# Nanobody variants against a bacterial acylphosphatase-like protein

The target was a bacterial acylphosphatase-like domain-containing protein, possibly represented by a single domain. Its site comprised a helix, a strand and the loop connecting them. The binder was a 123-residue nanobody, numbered sequentially rather than by an antibody scheme.

Target sequence: MTKTKNRKLQMNILGKHEKIWTQLFLRTKINTFGLSLHGVEHYSSDHSELVVSGESRNLWKFIKSLKSPMFFVKLDKIVFTFLD

Starting binder sequence: QVQLVESGGALVQPGGSLRLSCAASGFTVSSATMRWYRQAPGKEREWVAGISAGGGATSYEDSVKGRFTISRDDARNTVYLQMNSLKPEDTAVYYCAALVEEEGEEFEFEQYWGQGTQVTVSS

Predicted starting complex, target first:
């Protein structure tokens, strides 16, 4: 029996990024980790906001994957805020 | 204050070798994802190689696999890029980058850049 809890995470992505790339890349990773994408707001070419939810352990695996050595060139910062 | 300083760029002949260095201050290189990027004239900056925090994983862009090696010296707080079998298409400004986990009021990943070092491969 699992001890995992569902969590909700807001992500603010800062730095120049292509809207299509961020949506396609991050959507694919979110789905791969069994997480749900609740919304995407594109405030500017330098700022996007996502809300993601799912099992806490999968959410943390997703967060860790964003530190991958292959991760993309133009981002300046990702700010993580748990909503629960 | 986080700072990254690249060095070791030079003019070399095709087939030659160079080792680039990236000296870090303001954070510990073993606690960050460290990467090398390059930017050729008229092109966008592209990822070349990376090494994970803790050093367990390295990865490389396809065109440099088998020729370039990223490594780290924790005692010197320095990251290296060993470049062998250099080709004219490797000519670029090479940048060191660090993705640092920040523990302020919010949890965040922040990317820092060095100023770059010029590598020119020409006869």
């Amino acid at each position: 029996m699992t001890k995992t809890k569902n969590r909700k995470l807001q992500m603010n992505i800062l730095g120049k990024h292509e809207k299509i790339w961020t949506q396609l890349f991050l959507r694919t990773k979110i789905n791969t980790f069994g997480l749900s994408l609740h919304g995407v707001e594109h405030y500017s070419s330098d700022h996007s906001e996502l809300v993601v939810s799912g099992e806490s352990r999968n959410l943390w695996k997703f967060i860790k994957s964003l530190k991958s050595p292959m991760f993309f060139v133009k981002l300046d910062k990702i700010v993580f805020t748990f909503l629960d | 204050q986080v700072q990254l300083v690249e060095s070791g760029g030079a003019l070399v002949q095709p087939g030659g070798s160079l080792r680039l260095s990236c000296a870090a201050s303001g954070f510990t290189v073993s606690s960050a994802t460290m990467r090398w990027y390059r930017q050729a004239p008229g092109k966008e900056r592209e990822w070349v190689a990376g090494i994970s925090a803790g050093g367990g994983a390295t990865s490389y862009e396809d065109s440099v696999k088998g020729r370039f090696t990223i490594s780290r010296d924790d005692a010197r707080n320095t990251v290296y890029l060993q470049m062998n079998s250099l080709k004219p298409e490797d000519t670029a400004v090479y940048y060191c980058a660090a993705l640092v986990e920040e523990e302020g009021e919010e949890f965040e990943f922040e990317q820092y850049w060095g100023q770059g070092t010029q590598v020119t491969v020409s006869s």

All structures and effects of sequence changes were computed, not measured. Each mutant was made from, and compared with, the best design so far, called the template.

## T33W

Binder T33, in CDR1, lay against target K67 and P69 and hydrogen-bonded to the K67 backbone. The main predicted effect of T33W was a greatly weakened interaction, and the change was dropped. The mutant could not be placed reliably on the target, possibly because tryptophan was too bulky to sit so close to the target backbone.

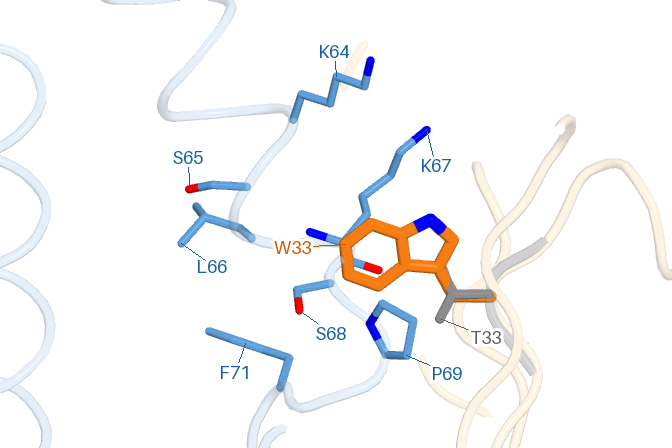
T33W laid onto the template's pose, with the old side chain gray, the new one orange, and target K64 to P69 and F71 blue. Only one of the repeated predictions is pictured each time, with dashes for its possible hydrogen bonds; the description keeps to bonds found in a majority of the models.

## E108V

Binder E108, in CDR3, touched K77 and V79 on the target strand and formed a salt bridge with K77. Given E108V, the binder was expected to bind better, and this mutant became the template. Valine kept both neighbors without the salt bridge, while binder S59 gained contact with target M70. A branched, nonpolar residue that favors strands may have suited this position more than a charge did.

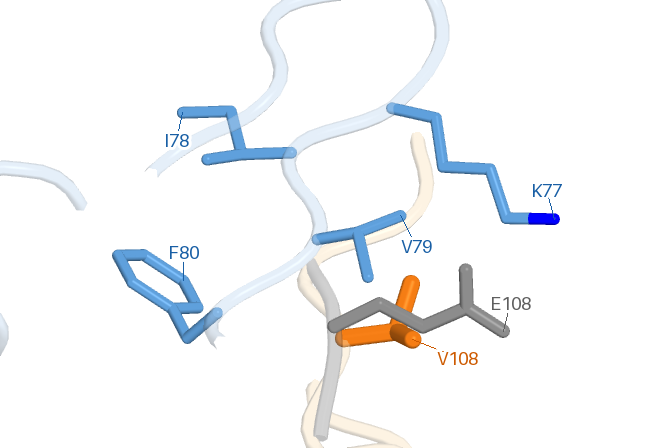
E108V beside target K77, I78, V79 and F80.

## Q111R

In CDR3, binder Q111 rested on target D76, paired with its backbone and also hydrogen-bonded to the backbone of target L75. In the modelled complex, Q111R bound far less favorably than the template, which was retained. No dependable pose emerged. The longer, positively charged arginine may have fitted poorly beside a target segment bearing K74 and K77.

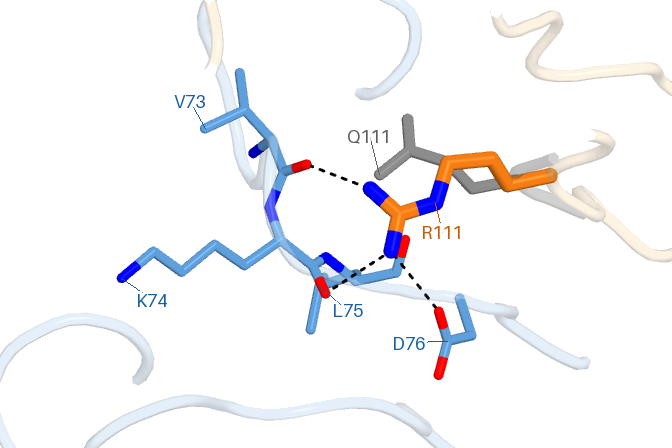
Q111R with target V73, K74, L75 and D76.

## S59M

Binder S59, in CDR2, touched M70 in the target loop. S59M left the predicted hold on the target about as it was, so serine stayed. Methionine reached target P69 as well as M70, but the added nonpolar contact apparently contributed little.

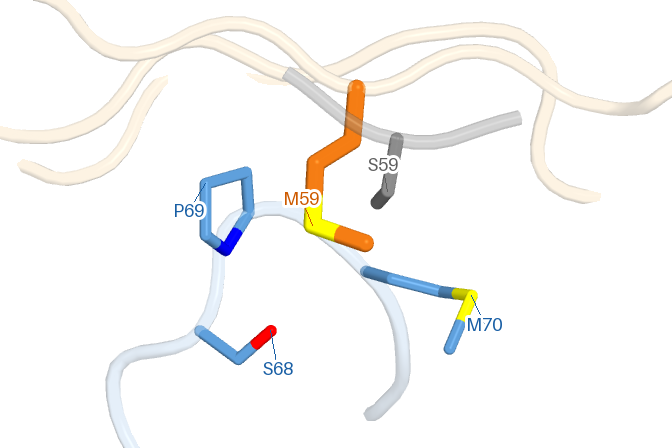
S59M near target S68, P69 and M70.

## S59N

S59N placed an amide on the binder where serine met target M70. The computed interaction was essentially unaltered, and the template was kept. Asparagine, like methionine, touched target P69 and M70. Similar results from such different side chains suggested a tolerant position.

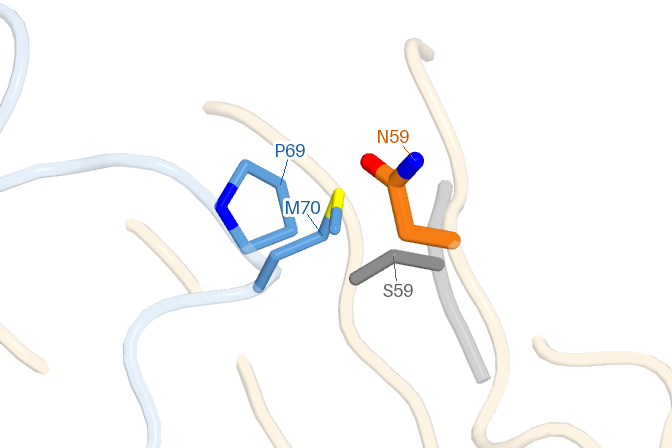
S59N near target P69 and M70.

## F109D

Binder F109, in CDR3, sat among I63, L66 and K67 of the target helix and F80 of the strand, with a main-chain hydrogen bond to target I78. With F109D, the binder was predicted to bind far worse, and phenylalanine was retained. The mutant had no well-defined position on the target. Aspartate probably removed the ring's packing while bringing a charge into largely hydrophobic surroundings.

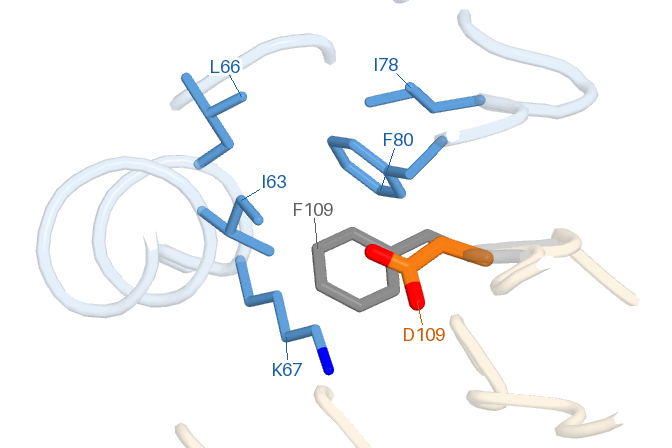
F109D with target I63, L66, K67, I78 and F80.

## E110Y

Binder E110, in CDR3, lay against target K77. The E110Y mutant bound more favorably in the model and became the template, carrying E108V/E110Y. Tyrosine still touched K77, perhaps offering a broader surface to the lysine's hydrocarbon chain.

Elsewhere, binder F109 gained contact with target F72, and hydrogen bonds to the target backbone shifted. Binder R35 exchanged S68 and F71 for K67, binder Y37 gained a bond to P69, and binder T33 lost its bond to K67. The benefit may therefore have been partly indirect.

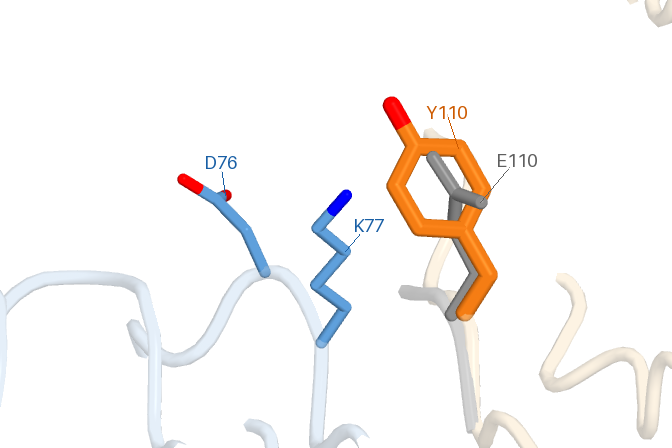
E110Y beside target D76 and K77.

## F109L

The ring of binder F109 now contacted target I63, L66, K67, F72 and F80. F109L left the modelled grip much looser and was not kept. Leucine preserved the main-chain bond to target I78 and contact with K67 and F80, but no longer reached I63, L66 or F72. Hydrophobic character alone seemed insufficient without the ring's size and shape.

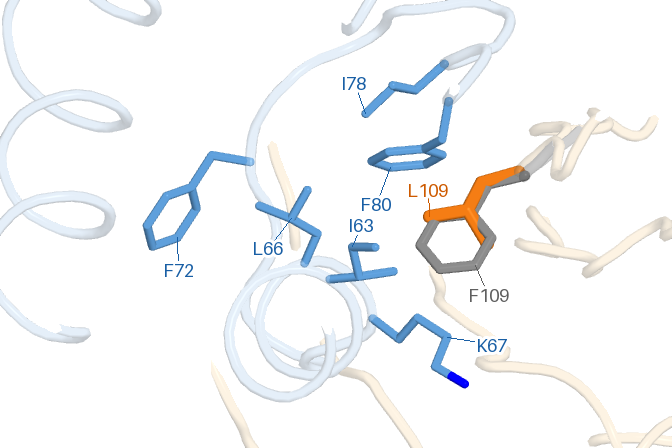
F109L among target I63, L66, K67, F72, I78 and F80.

## L99F

Binder L99, early in CDR3, touched target K67 and F72. L99F was predicted to strengthen the interaction, and the template became L99F/E108V/E110Y. Phenylalanine kept the same partners, while binder framework residue W113 gained contact with target V73 and K74 and a hydrogen bond to the L75 backbone. The larger ring plausibly filled the space better and helped seat the framework against the loop.

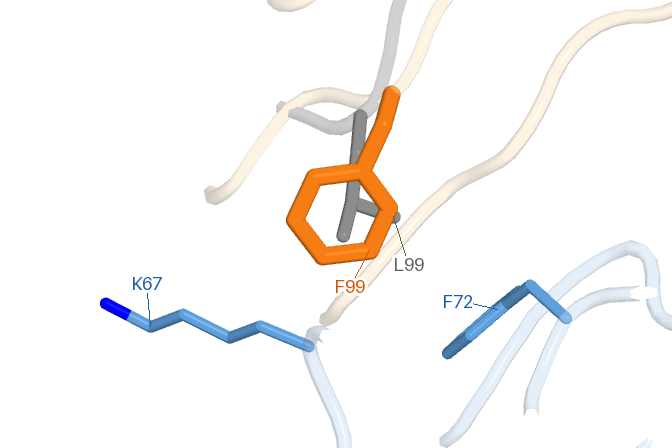
L99F with target K67 and F72.

## F99E

F99E put a carboxylate in place of the binder ring lying against target K67 and F72. This mutant was expected to bind far worse, and the template stood. Its placement was too uncertain to assign contacts. Although glutamate can pair with lysine, any such attraction apparently could not replace the nonpolar packing.

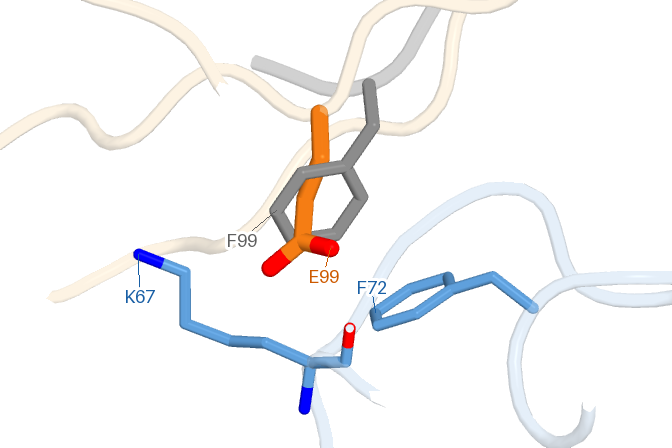
F99E with target K67 and F72.

## R35H

Binder R35, in CDR1, hydrogen-bonded to the backbone of target K67 and leaned on target P69. In the computed complex, R35H bound far less favorably, so arginine stayed. No reliable arrangement was obtained. Histidine, shorter and mostly neutral, probably could not reach the backbone as arginine had.

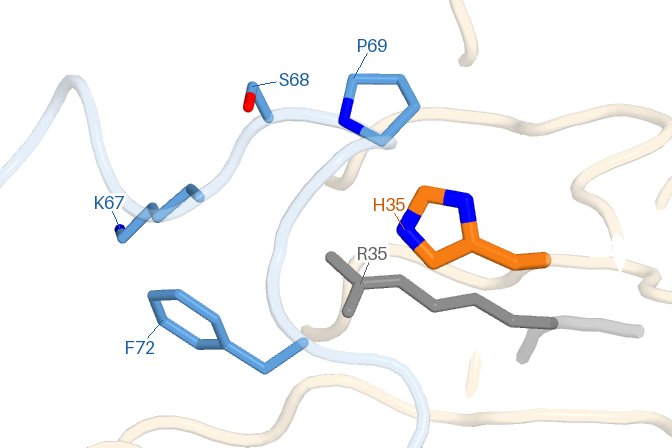
R35H near target K67, S68, P69 and F72.

## E106Y

Binder E106, in CDR3, contacted V79 on the target strand. E106Y left the predicted hold roughly unchanged and was not carried forward. Tyrosine touched target T81 in addition to V79. This end of the strand may have been too exposed for extra packing to matter.

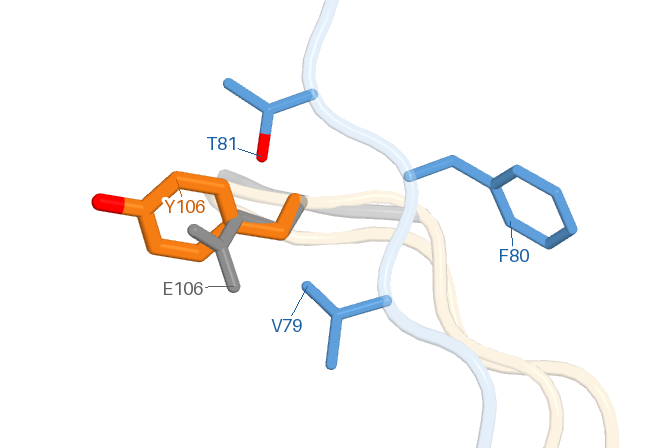
E106Y beside target V79, F80 and T81.

## F99V

F99V exchanged the binder's aromatic contact with target K67 and F72 for a small, branched side chain. The change sharply weakened the predicted interaction and was discarded. Valine only grazed K67 and lost F72. Binder R35 moved its hydrogen bond from the target backbone at K67 to S68, binder T33 re-engaged K67 and P69, and binder Y37 lost its bond to P69. Together with the leucine and glutamate results, this suggested that position 99 needed nonpolar bulk.

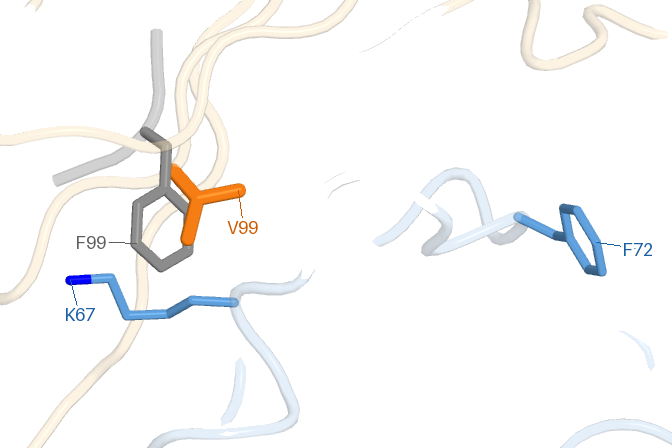
F99V with target K67 and F72.

## Y110E

Binder Y110 rested on target K77, and Y110E restored the starting glutamate in a template that now contained F99. With this change, the binder was predicted to bind far worse, so tyrosine remained. Glutamate still touched K77, but binder R35 shifted its bond from target K67 to S68, binder Y37 lost target P69, and binder T33 returned to K67 and P69. This partly reversed the rearrangement seen with E110Y, suggesting that the ring influenced how the whole binder sat.

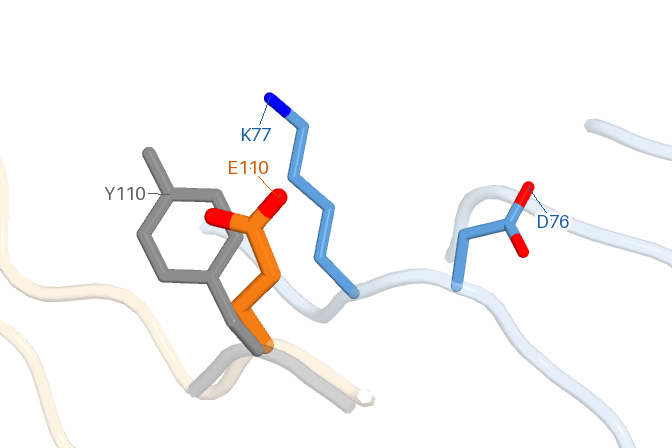
Y110E beside target D76 and K77.

## Y110F

Y110F removed only the hydroxyl from the binder ring next to target K77. In the model, this mutant bound about as favorably as the template, which kept its tyrosine. Phenylalanine maintained the K77 contact, implying that the ring, rather than the hydroxyl, supplied the advantage over glutamate.

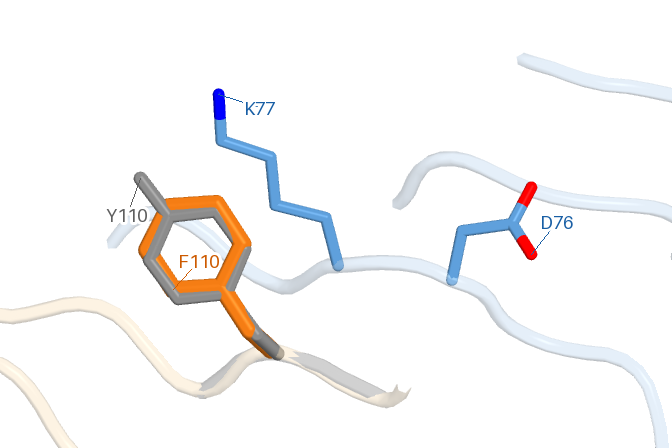
Y110F beside target D76 and K77.

## R35Q

R35Q substituted a neutral amide for the binder arginine that met target P69 and the K67 backbone. It left the computed hold far looser and was not adopted. The complex had no trustworthy geometry. Glutamine can donate hydrogen bonds, so arginine's reach, charge or flat guanidinium group probably mattered as well.

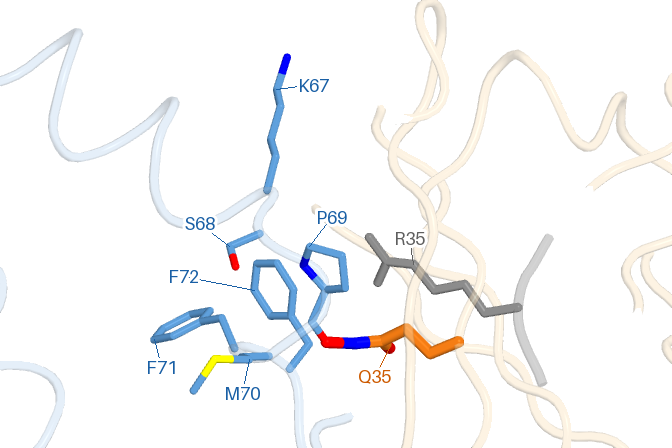
R35Q with target K67 through F72.

## Q111S

Binder Q111 now touched target F72 and hydrogen-bonded to its backbone, while still pairing with the main chain of target D76. Q111S weakened the predicted interaction, and glutamine was kept. Serine preserved the D76 pairing but lost the F72 interactions. It was probably too short, whereas arginine, which had carried a larger penalty in an earlier template, may have been too long or unsuitably charged.

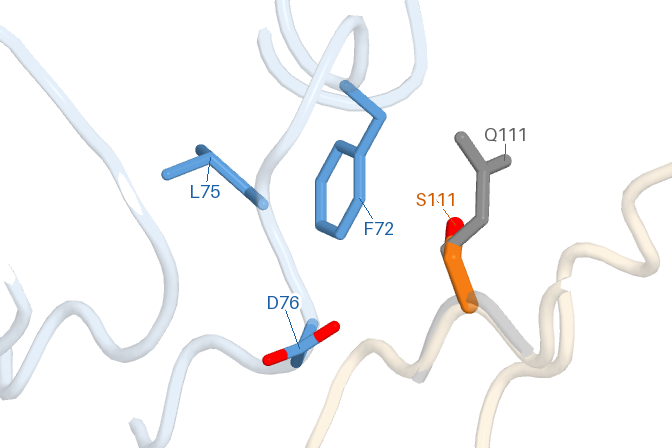
Q111S near target F72, L75 and D76.

## R35M

R35M offered a long, nonpolar side chain where binder R35 contacted target P69 and the K67 backbone. Given this change, the binder was expected to bind much worse, and the template was unchanged. No convincing pose was found. Methionine might pack against proline, but it could not supply arginine's charge or side-chain hydrogen bond, a likely reason for the loss.

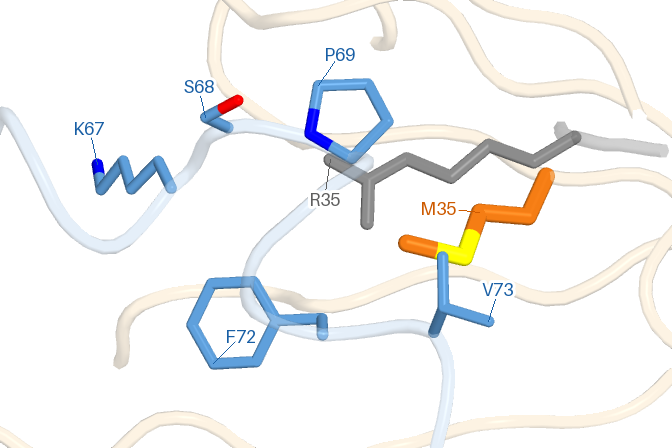
R35M with target K67, S68, P69, F72 and V73.

## F109S

F109S placed a small, polar residue where the binder's ring met target I63, L66, K67, F72 and F80. The modelled mutant bound far less favorably than the template and was set aside. Its orientation on the target was unresolved. As with aspartate and leucine, the likely cause was a failure to fill the hydrophobic space between helix and strand.

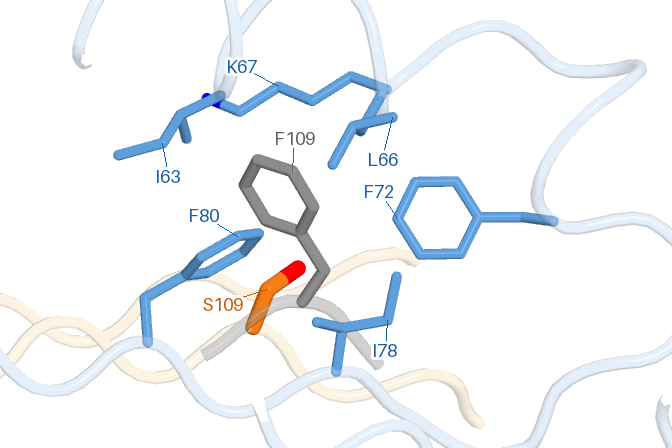
F109S among target I63, L66, K67, F72, I78 and F80.

## L99F/E108V/E110Y

The best design overall carried L99F/E108V/E110Y, all in CDR3. It was predicted to bind far better than the starting nanobody, and its interface was modelled with confidence.

Final binder sequence: QVQLVESGGALVQPGGSLRLSCAASGFTVSSATMRWYRQAPGKEREWVAGISAGGGATSYEDSVKGRFTISRDDARNTVYLQMNSLKPEDTAVYYCAAFVEEEGEEFVFYQYWGQGTQVTVSS

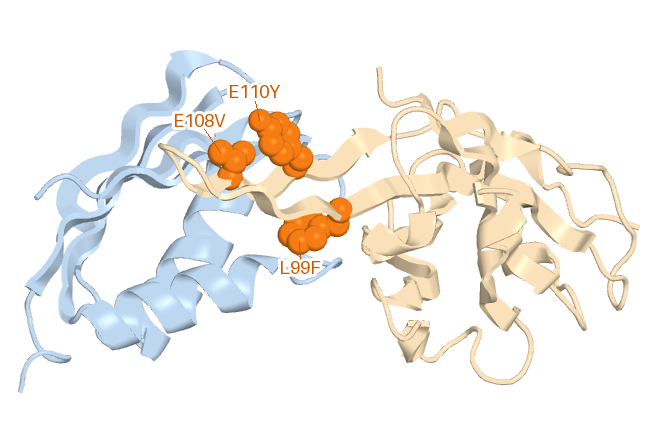
The final complex, with the target pale blue, the binder pale orange and the side chains of L99F/E108V/E110Y as orange spheres.

## What the predictions favored

The predictions favored a CDR3 running alongside the target strand, with the backbones of binder F107, F109 and Q111 bonded to target F80, I78 and D76, respectively. Binder F109 bridged helix and strand, and even leucine was a poor substitute. Binder position 99 favored a large nonpolar ring against target K67 and F72. Beside target K77, valine at binder position 108 and an aromatic ring at 110 both outranked glutamate, so a nearby lysine did not by itself call for an acidic partner.

The preferred polar residues were binder R35 and Q111, which reached the target backbone at K67 and F72. Binder framework residues Y37, R45, W47 and W113 covered the target loop, binder F107 lay on target W60, I63 and F80, and binder E101 formed a salt bridge with target K67, although none of these was varied.

The predictions argued against smaller or charged residues at binder positions 99 and 109, glutamate at 110, tryptophan at 33, and every tested replacement of R35 or Q111. Binder positions 59 and 106 tolerated the changes tried, but added contact there brought no predicted gain.